The target is the PTS lactose/cellobiose transporter subunit IIA from Faecalibacterium: MAEEKKIDLEEMSLEIITNVGTARSMYVEAVEAAKAGNFEEAHNLVAEGEKIFINGHHAHADLVNAKVGVEDLQYMFLVMHAEDQLMSAETLKIVCDQLIDLLEQNASKAN

The starting binder is an antibody Fv: VH: EVQLVQSGAEVKKPGASVKVSCKASGYTFTDYLLSWVRQAPGQRLEWMGYIILFFNITKYNEKFTGRVTITRDTSASTAYMELSSLRSEDTAVYYCARALVSIGQGAPFGFAYWGQGTLVTVSS VL: DIQMTQSPSSLSASVGDRVTITCRASQDISNFLNWYQQKPGKAPKLLLYYTYRLQSGVPSRFSGSGSGTDYTLTISSLQPEDFATYFCQQSKRRPLTFGGGTKVEIK

Predicted complex (target, then binder):
């Protein structure tokens, strides 16, 4: 009996949202730490966020390979929302990296 | 300012049904996941199900298969949990609980806001 | 279903003590672990989410750690208002499941 992997689209979408949302929150926290002059903490928060983000990216890969039937249509907007959150976190990371670099550069010029 | 206000205590006979309401205020009702959780006397908390209000998706704990129904009335900012075919072991305090962040922000699912609880007593 | 096992089931401690409560999941929950405080007759209060993230308004004496299947709540300096029952809860997989609780009594 060869059975193909059955993917719970609702649960997987929530896994993506949760992981990438946690990463996104950490990127925002990192900028707040940098604003307070805590640059080691800021970099650590970004690094932790990246580790968590990878979990969301792995779940996204599973979602791309999922078998989808007509019974799954009820979850498609949730799936699209999860993909939007993944892209949002990637974009925000880029912006947050630039902000931290700028804040660190400005702090080294001021005394 | 976030508040979840539940309907009052109920006393029911075995075999009856109970419907508990949860009225939300202080936030955009449809943006959050809302859970129903119960606690029998001296027992641990037990998850019954949730509704993802934005997408109108419900999921239930299979332990309650066929007995629990979660619904909403968005115009009244109110969620409902109905438990049918009541038994004495269904005697518990029933809570509604809202997720920490909106589904649009995607943070981990911790339940940051809870209703005051509704005691349901099932006795013959 | 993911079973959550808390230990100890109860403990007694003095004000100022460091208190540690553990929670073990029957399978990996990837840090999707929340901690709640519950006082008699009251609804649970969220303390920590995603293992170590502190909820707004919760004192910094509360901290969380762990990974995989093993998680810990620590109260660094117990205060009189901290006597309560503490629960862990996993949100990795449906059904969402809670630990049996740890009752903390202040001597």
């Amino acid at each position: 009996m060869a059975e193909e992997k059955k993917i719970d689209l609702e649960e997987m979408s929530l896994e993506i949202i949760t992981n990438v949302g946690t990463a996104r929150s950490m990127y925002v926290e990192a900028v707040e730490a940098a604003k307070a002059g805590n640059f080691e903490e800021a970099h650590n928060l970004v690094a932790e966020g990246e580790k968590i983000f990878i979990n969301g990216h792995h779940a996204h890969a599973d979602l791309v390979n999922a078998k989808v039937g007509v019974e799954d249509l009820q979850y498609m907007f949730l799936v699209m929302h999860a993909e939007d959150q993944l892209m949002s976190a990637e974009t925000l990371k880029i912006v947050c990296d630039q902000l931290i670099d700028l804040l660190e550069q400005n702090a080294s010029k001021a005394n | 300012e976030v508040q979840l206000v539940q309907s009052g205590a109920e006393v029911k006979k075995p075999g009856a049904s109970v419907k508990v309401s949860c009225k939300a205020s202080g936030y955009t009702f449809t943006d959050y996941l809302l859970s129903w959780v119960r606690q029998a006397p001296g027992q641990r908390l037990e998850w019954m199900g949730y509704i993802i209000l934005f997408f109108n998706i419900t999921k239930y704990n299979e332990k309650f298969t066929g007995r629990v129904t979660i619904t909403r009335d968005t115009s009244a900012s109110t969620a409902y949990m109905e438990l049918s075919s009541l038994r004495s072991e269904d005697t518990a305090v029933y809570y509604c609980a809202r997720a920490l962040v909106s589904i649009g922000q995607g943070a981990p699912f911790g339940f940051a806001y809870w209703g005051q609880g509704t005691l349901v007593t099932v006795s013959s | 279903d993911i079973q959550m096992t808390q230990s100890p089931s109860s403990l007694s401690a003095s004000v100022g003590d460091r208190v540690t409560i553990t929670c073990r999941a029957s399978q990996d929950i990837s840090n999707f672990l929340n901690w709640y405080q519950q006082k008699p007759g009251k609804a649970p209060k969220l303390l920590l989410y995603y293992t170590y993230r502190l909820q707004s308004g919760v004192p910094s004496r509360f901290s969380g750690s762990g990974s995989g299947t093993d998680y810990t709540l620590t109260i660094s300096s117990l205060q009189p208002e901290d006597f309560a029952t503490y629960f862990c809860q996993q949100s990795k997989r449906r059904p969402l499941t809670f630990g049996g609780g740890t009752k903390v009594e202040i001597k």

The site is mostly helical. It offers an acidic patch (D8, E10, E11, E15), a hydrophobic surface (L14, Y75, F77, L78) and a run of small polar side chains (T18, T22, S25) leading to M26 and E29. Target residues have no prefix, while H: and L: mark the binder's heavy and light chains, each numbered sequentially rather than by an antibody scheme.

All structures and outcomes here are computed predictions, untested by experiment. Each mutant is built on and compared with the best design so far, called the reference.

H:F55T + L:Y52V gives a large predicted loss. In the reference, H:F55 lies against F77, L78 and H81, and L:Y52 against M26. The mutant cannot be placed reliably, so the cost of removing these rings is only an inference.

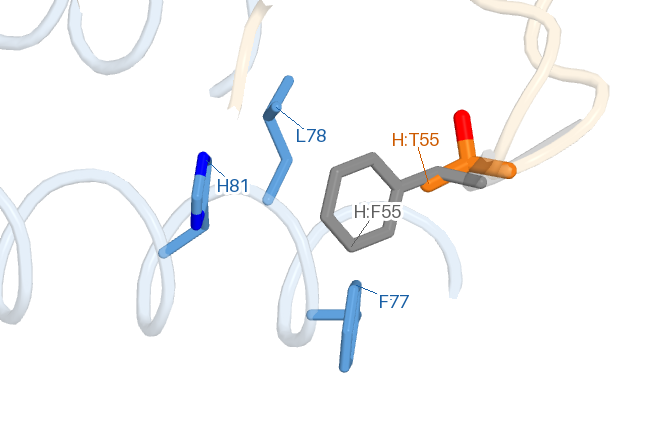
H:F55T beside F77, L78 and H81, with the old side chain gray, the new one orange and target residues blue. These views use one predicted model apiece and draw its polar contacts as dashes; the text counts only contacts that most of the models share.

H:G106F + H:F109I is predicted to impair binding. H:G106, in CDR-H3, skims the helix around G21, whereas the phenylalanine meets H81. Position H:109 trades L14 for T18. The ring may be too bulky for the space the glycine occupies.

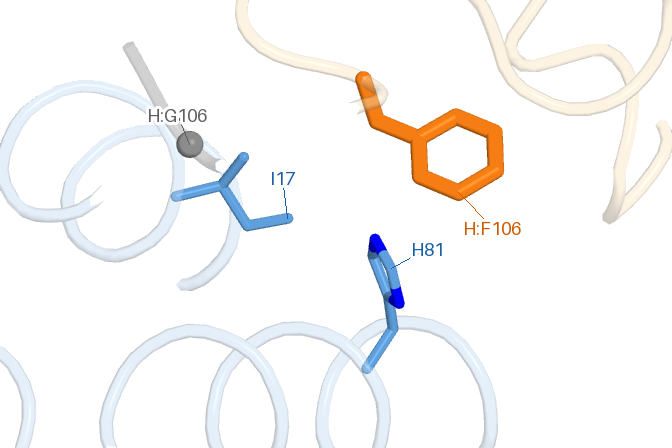
H:G106F with I17 and H81, the old binder laid onto the new pose.

With H:A107V + H:P108Y + L:Y52I, the modelled interface deteriorates. The valine reaches I17 and makes a backbone hydrogen bond to T18, and the tyrosine replaces proline's T18 contact with bonds to G21 and T22. L:I52, however, lets go of M26, which may outweigh those additions.

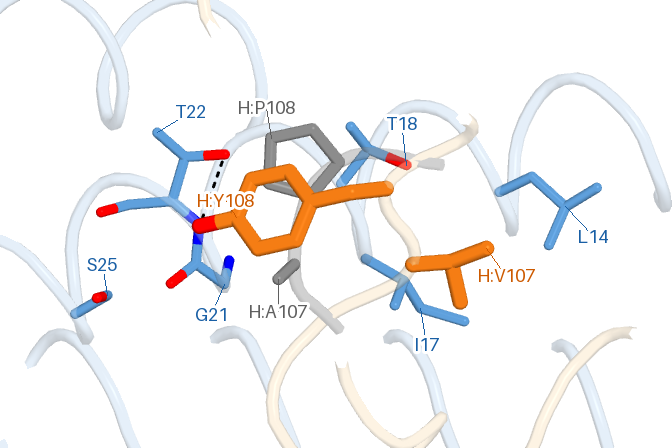
H:P108Y and H:A107V among L14, I17, T18, G21, T22 and S25.

H:F55Y + H:P108N + L:R94L leaves predicted binding about the same. H:Y55 holds F77 and L78 but not H81, and H:N108 only grazes T18. L:L94 gives up salt bridges to D8 and E10 but rests on E11 and keeps its backbone bond there, perhaps in compensation. The reference stays.

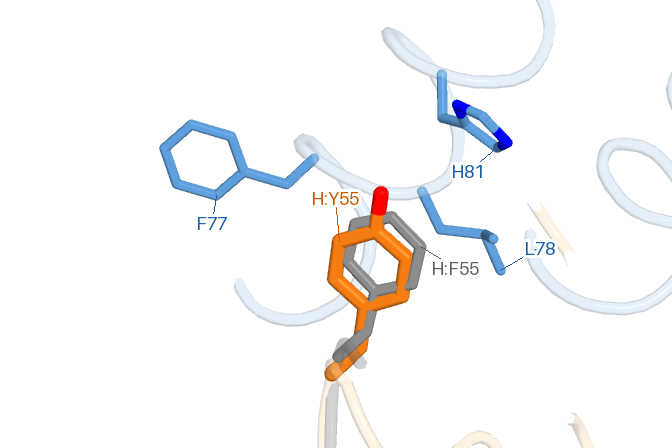
H:F55Y beside F77, L78 and H81.

H:F55I + H:G106Y + L:R93M is predicted to bind far more weakly. The swaps remove the ring on F77 and L78, add bulk near G21 and take away the charge paired with E15. Any of these could matter, and the mutant's placement is too uncertain to say which.

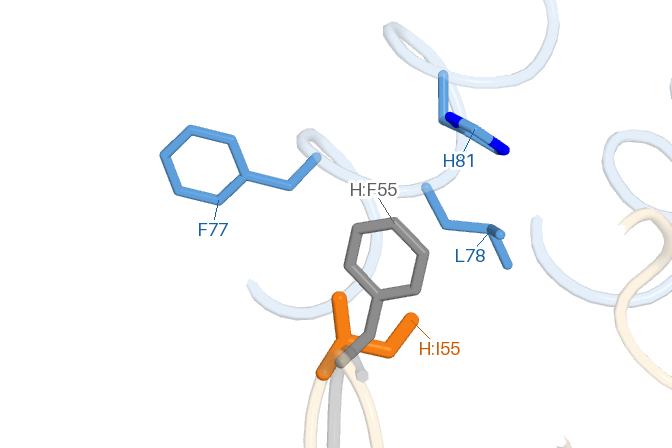
H:F55I with F77, L78 and H81, the mutant laid onto the earlier design's pose.

H:I57L + H:G104N + H:F109W makes little predicted difference and is not kept. The leucine adds Q74 to the Y75 and L78 contacts. H:N104 touches H81 but loses a backbone bond to R24, and H:W109 meets T18 instead of L14. These exchanges may simply cancel.

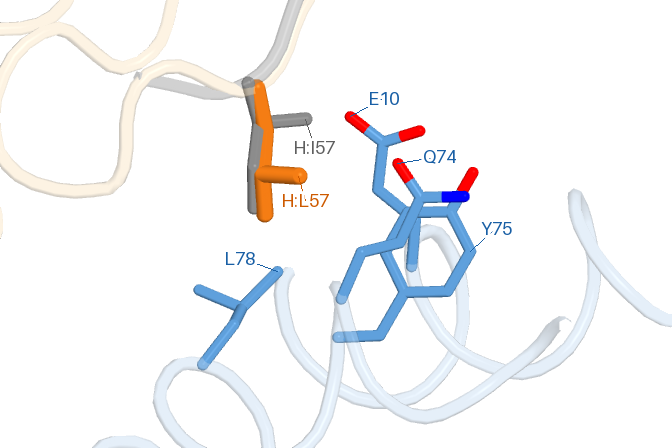
H:I57L near E10, Q74, Y75 and L78.

H:G104S + H:P108E + L:F32W brings a predicted gain and becomes the reference. The broader ring of L:W32 covers T22 as well as T18 and N19, and H:E108 hydrogen-bonds to T22 where proline leaned on T18. H:S104 keeps the backbone bond to R24 but not Q85. Elsewhere, H:K59 leaves Y75 for salt bridges with D8 and E10. Engaging T22 plausibly helps, though no swap is tested alone.

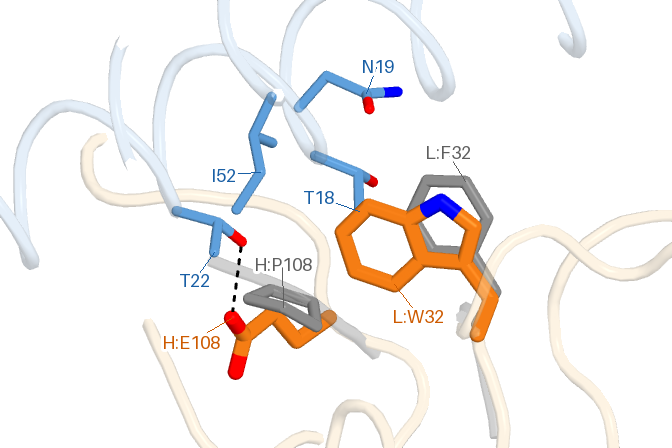
L:F32W and H:P108E with T18, N19, T22 and I52.

Predicted binding is much weaker with L:R53Y + L:K92P + L:R94S. L:R53 bonds to S25 and pairs with E29, while the tyrosine merely brushes M26. L:S94 loses the salt bridge to E11, and L:P92 a faint E15 contact. Stripping positive charge opposite these glutamates is a likely cause.

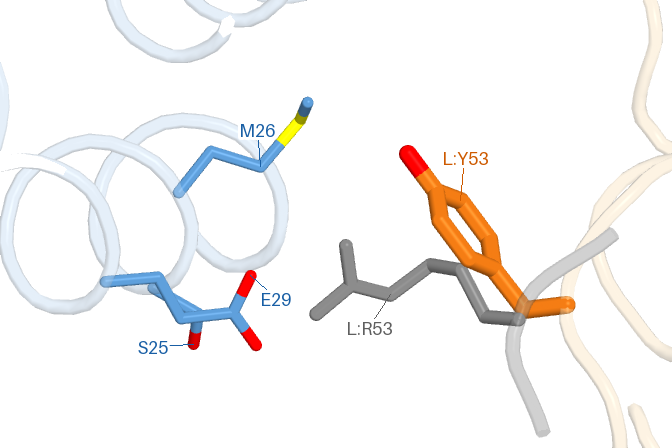
L:R53Y beside S25, M26 and E29.

H:F55Y + H:G106N is predicted to improve binding, and both swaps join the reference. H:Y55 again holds F77 and L78 without H81. Where glycine made only glancing contact, H:N106 settles against G21 and hydrogen-bonds to T22, as H:E108 loses its own bond there. A compact amide seems to suit the room left by the target's glycine, although the tyrosine may contribute too.

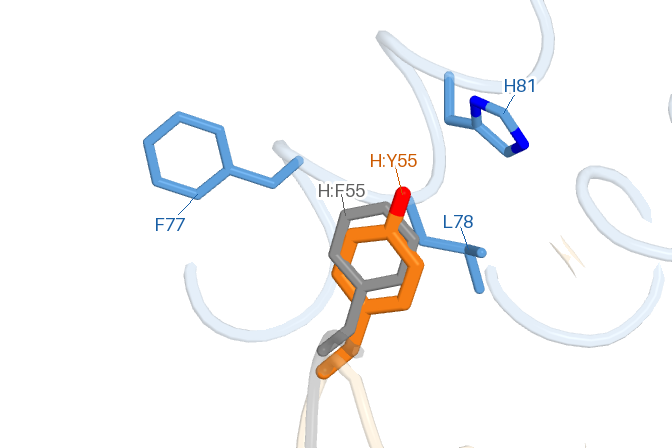
H:F55Y with F77, L78 and H81.

The modelled interface deteriorates sharply with H:Y50W + H:S104L + H:E108R. H:W50 keeps the E10 hydrogen bond and L14 contact but no longer lies against E10. H:L104 exchanges a backbone bond to Q85 for contact with H81, and H:R108 gains a salt bridge to E15. Neighbouring residues lose their hold on R24 and G21, suggesting that CDR-H3 is unsettled.

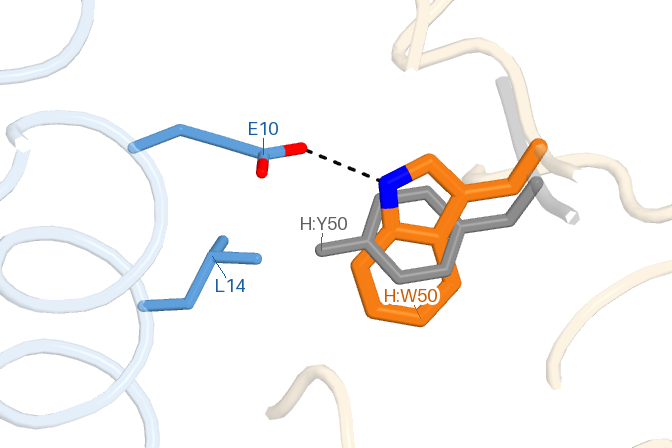
H:Y50W beside E10 and L14.

L:R53S + L:R94K produces a large predicted loss. The serine loses E29, and the lysine, despite its charge, reproduces neither of arginine's salt bridges to E10 and E11. Charge alone apparently does not secure a pairing.

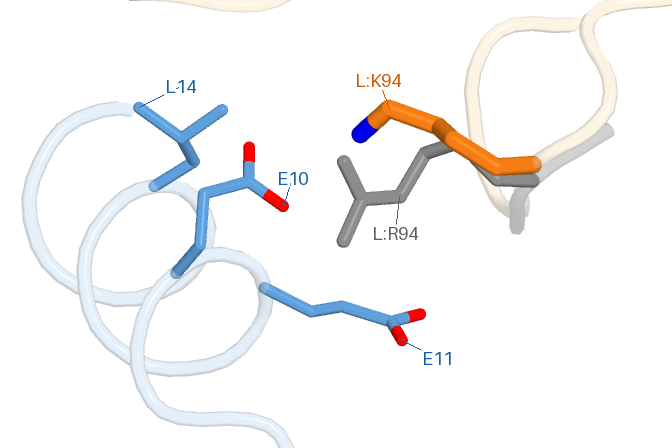
L:R94K near E10, E11 and L14.

H:Y55H + L:Y50I is predicted to impair binding severely. Histidine still touches F77 and L78, while L:I50 abandons M26 and I52 for T22. The lost hydrophobic cover may be responsible, as may the smaller, more polar ring at H:55.

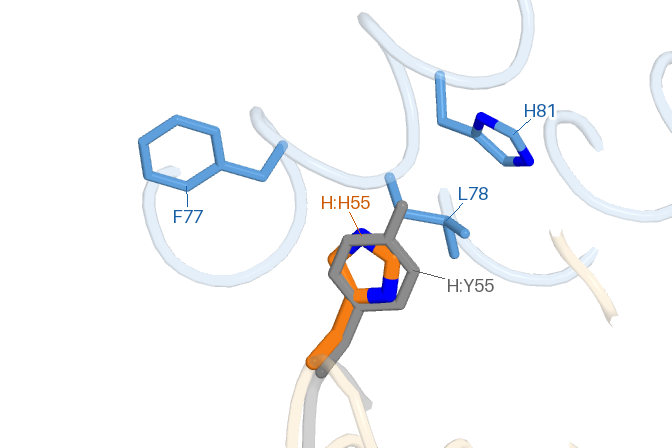
H:Y55H beside F77, L78 and H81.

H:I57L + H:A99N + L:N31K is predicted to bind more tightly and takes over as the reference. H:L57 adds Q74 to Y75 and L78, H:N99 makes no lasting contact, and L:K31 just reaches E48. Elsewhere, H:E108 gains a backbone bond to T18 and H:F109 returns to L14. Since H:I57L also appeared in a neutral mutant, the contacts do not settle the cause.

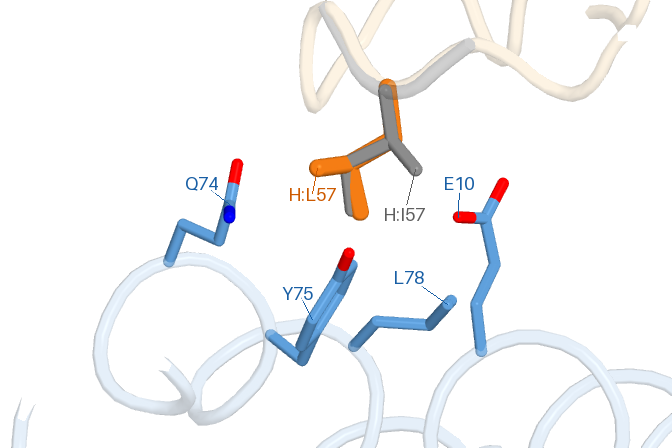
H:I57L with E10, Q74, Y75 and L78.

For H:Y50N + H:A107P + L:Y50W, predicted binding is far weaker. H:N50 loses the E10 hydrogen bond and the L14 contact. H:P107, which lacks a backbone NH, keeps I17 but loses L14 and the bond to T18. L:W50 retains M26 and I52 and adds T22, so the heavy-chain swaps look the likelier culprits.

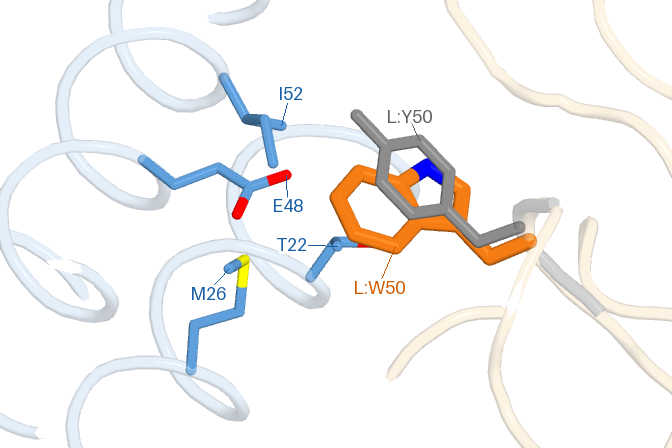
L:Y50W among T22, M26, E48 and I52.

H:T58K + H:N106L leads to a large predicted loss. H:T58 hardly reaches E10, whereas H:N106 makes a bond to T22 that a leucine side chain cannot. That is a plausible explanation, but there is no trustworthy placement of the mutant to confirm it.

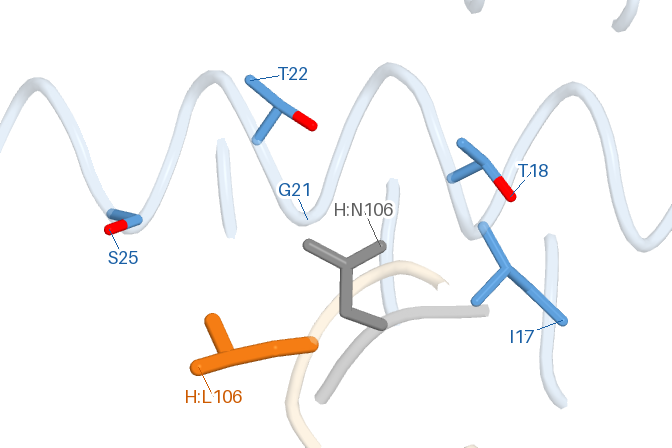
H:N106L near I17, T18, G21, T22 and S25.

H:K59Y + L:W32L + L:R53N is predicted to bind much more weakly. The original residues pair with D8, cover T18 and T22, and hold S25 and E29, respectively. How the mutant sits is unresolved, possibly because so many anchors change together.

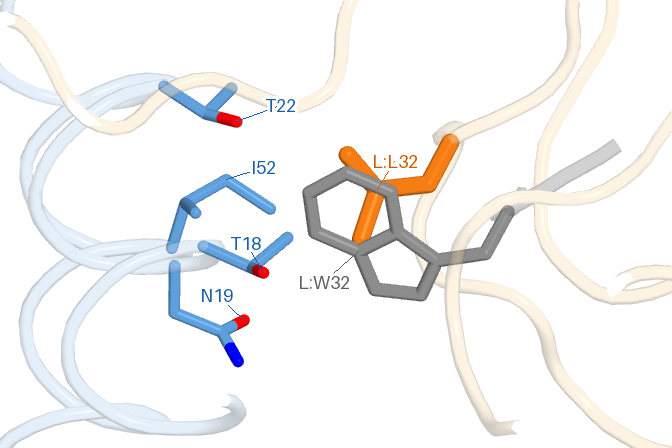
L:W32L with T18, N19, T22 and I52.

With H:K59G + H:N106H + L:Y50N, the modelled interface deteriorates greatly. Histidine preserves the G21 and T22 contacts and adds T18. However, H:G59 cannot pair with D8, L:N50 leaves M26 and I52, and L:Y52 loses E48. Those losses probably dominate.

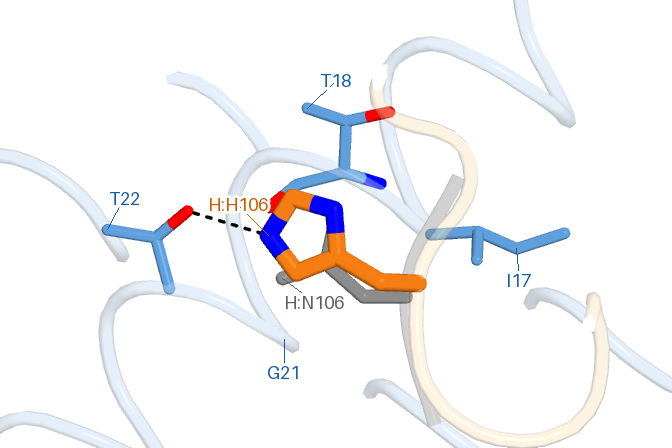
H:N106H beside I17, T18, G21 and T22.

The best design overall carries H:F55Y + H:I57L + H:A99N + H:G104S + H:G106N + H:P108E + L:N31K + L:F32W. It shows a large predicted gain over the start, and its interface is modelled with confidence.

Its sequence is: VH: EVQLVQSGAEVKKPGASVKVSCKASGYTFTDYLLSWVRQAPGQRLEWMGYIILFYNLTKYNEKFTGRVTITRDTSASTAYMELSSLRSEDTAVYYCARNLVSISQNAEFGFAYWGQGTLVTVSS VL: DIQMTQSPSSLSASVGDRVTITCRASQDISKWLNWYQQKPGKAPKLLLYYTYRLQSGVPSRFSGSGSGTDYTLTISSLQPEDFATYFCQQSKRRPLTFGGGTKVEIK

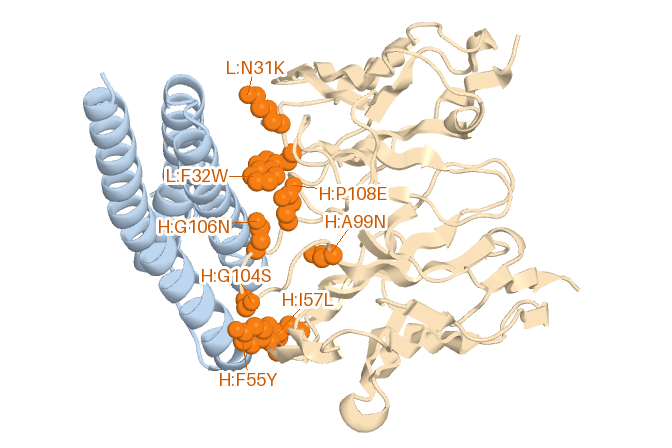
The whole final complex, with the target pale blue, the binder pale orange and side chains that differ from the start as orange spheres.

What does this target want? Because swaps always come in groups, the preferences at single positions are inferences. On the hydrophobic surfaces, the predictions favor tyrosine or phenylalanine at H:55 against F77 and L78, with leucine or isoleucine at H:57 alongside. They also favor tyrosine at H:50, spanning E10 and L14, and at L:50, covering M26 and I52.

Along the helix bearing T18, G21 and T22, they favor a broad ring at L:32, a compact hydrogen-bonding asparagine at H:106 and glutamate at H:108. Small residues at H:104 and H:107 suit a CDR-H3 that makes much of its contact through the backbone. Opposite the acidic residues, they favor arginine at L:53 for E29, lysine at H:59 for D8 and arginine at L:94 for E11, although leucine at L:94 is tolerated in one combination.

The predictions argue against non-aromatic residues or histidine at H:55, bulky hydrophobic residues at H:106, and replacing H:Y50, L:Y50 or L:R53. Several mutants gain contacts and still fare worse, so a new contact is most promising when these anchors stay in place.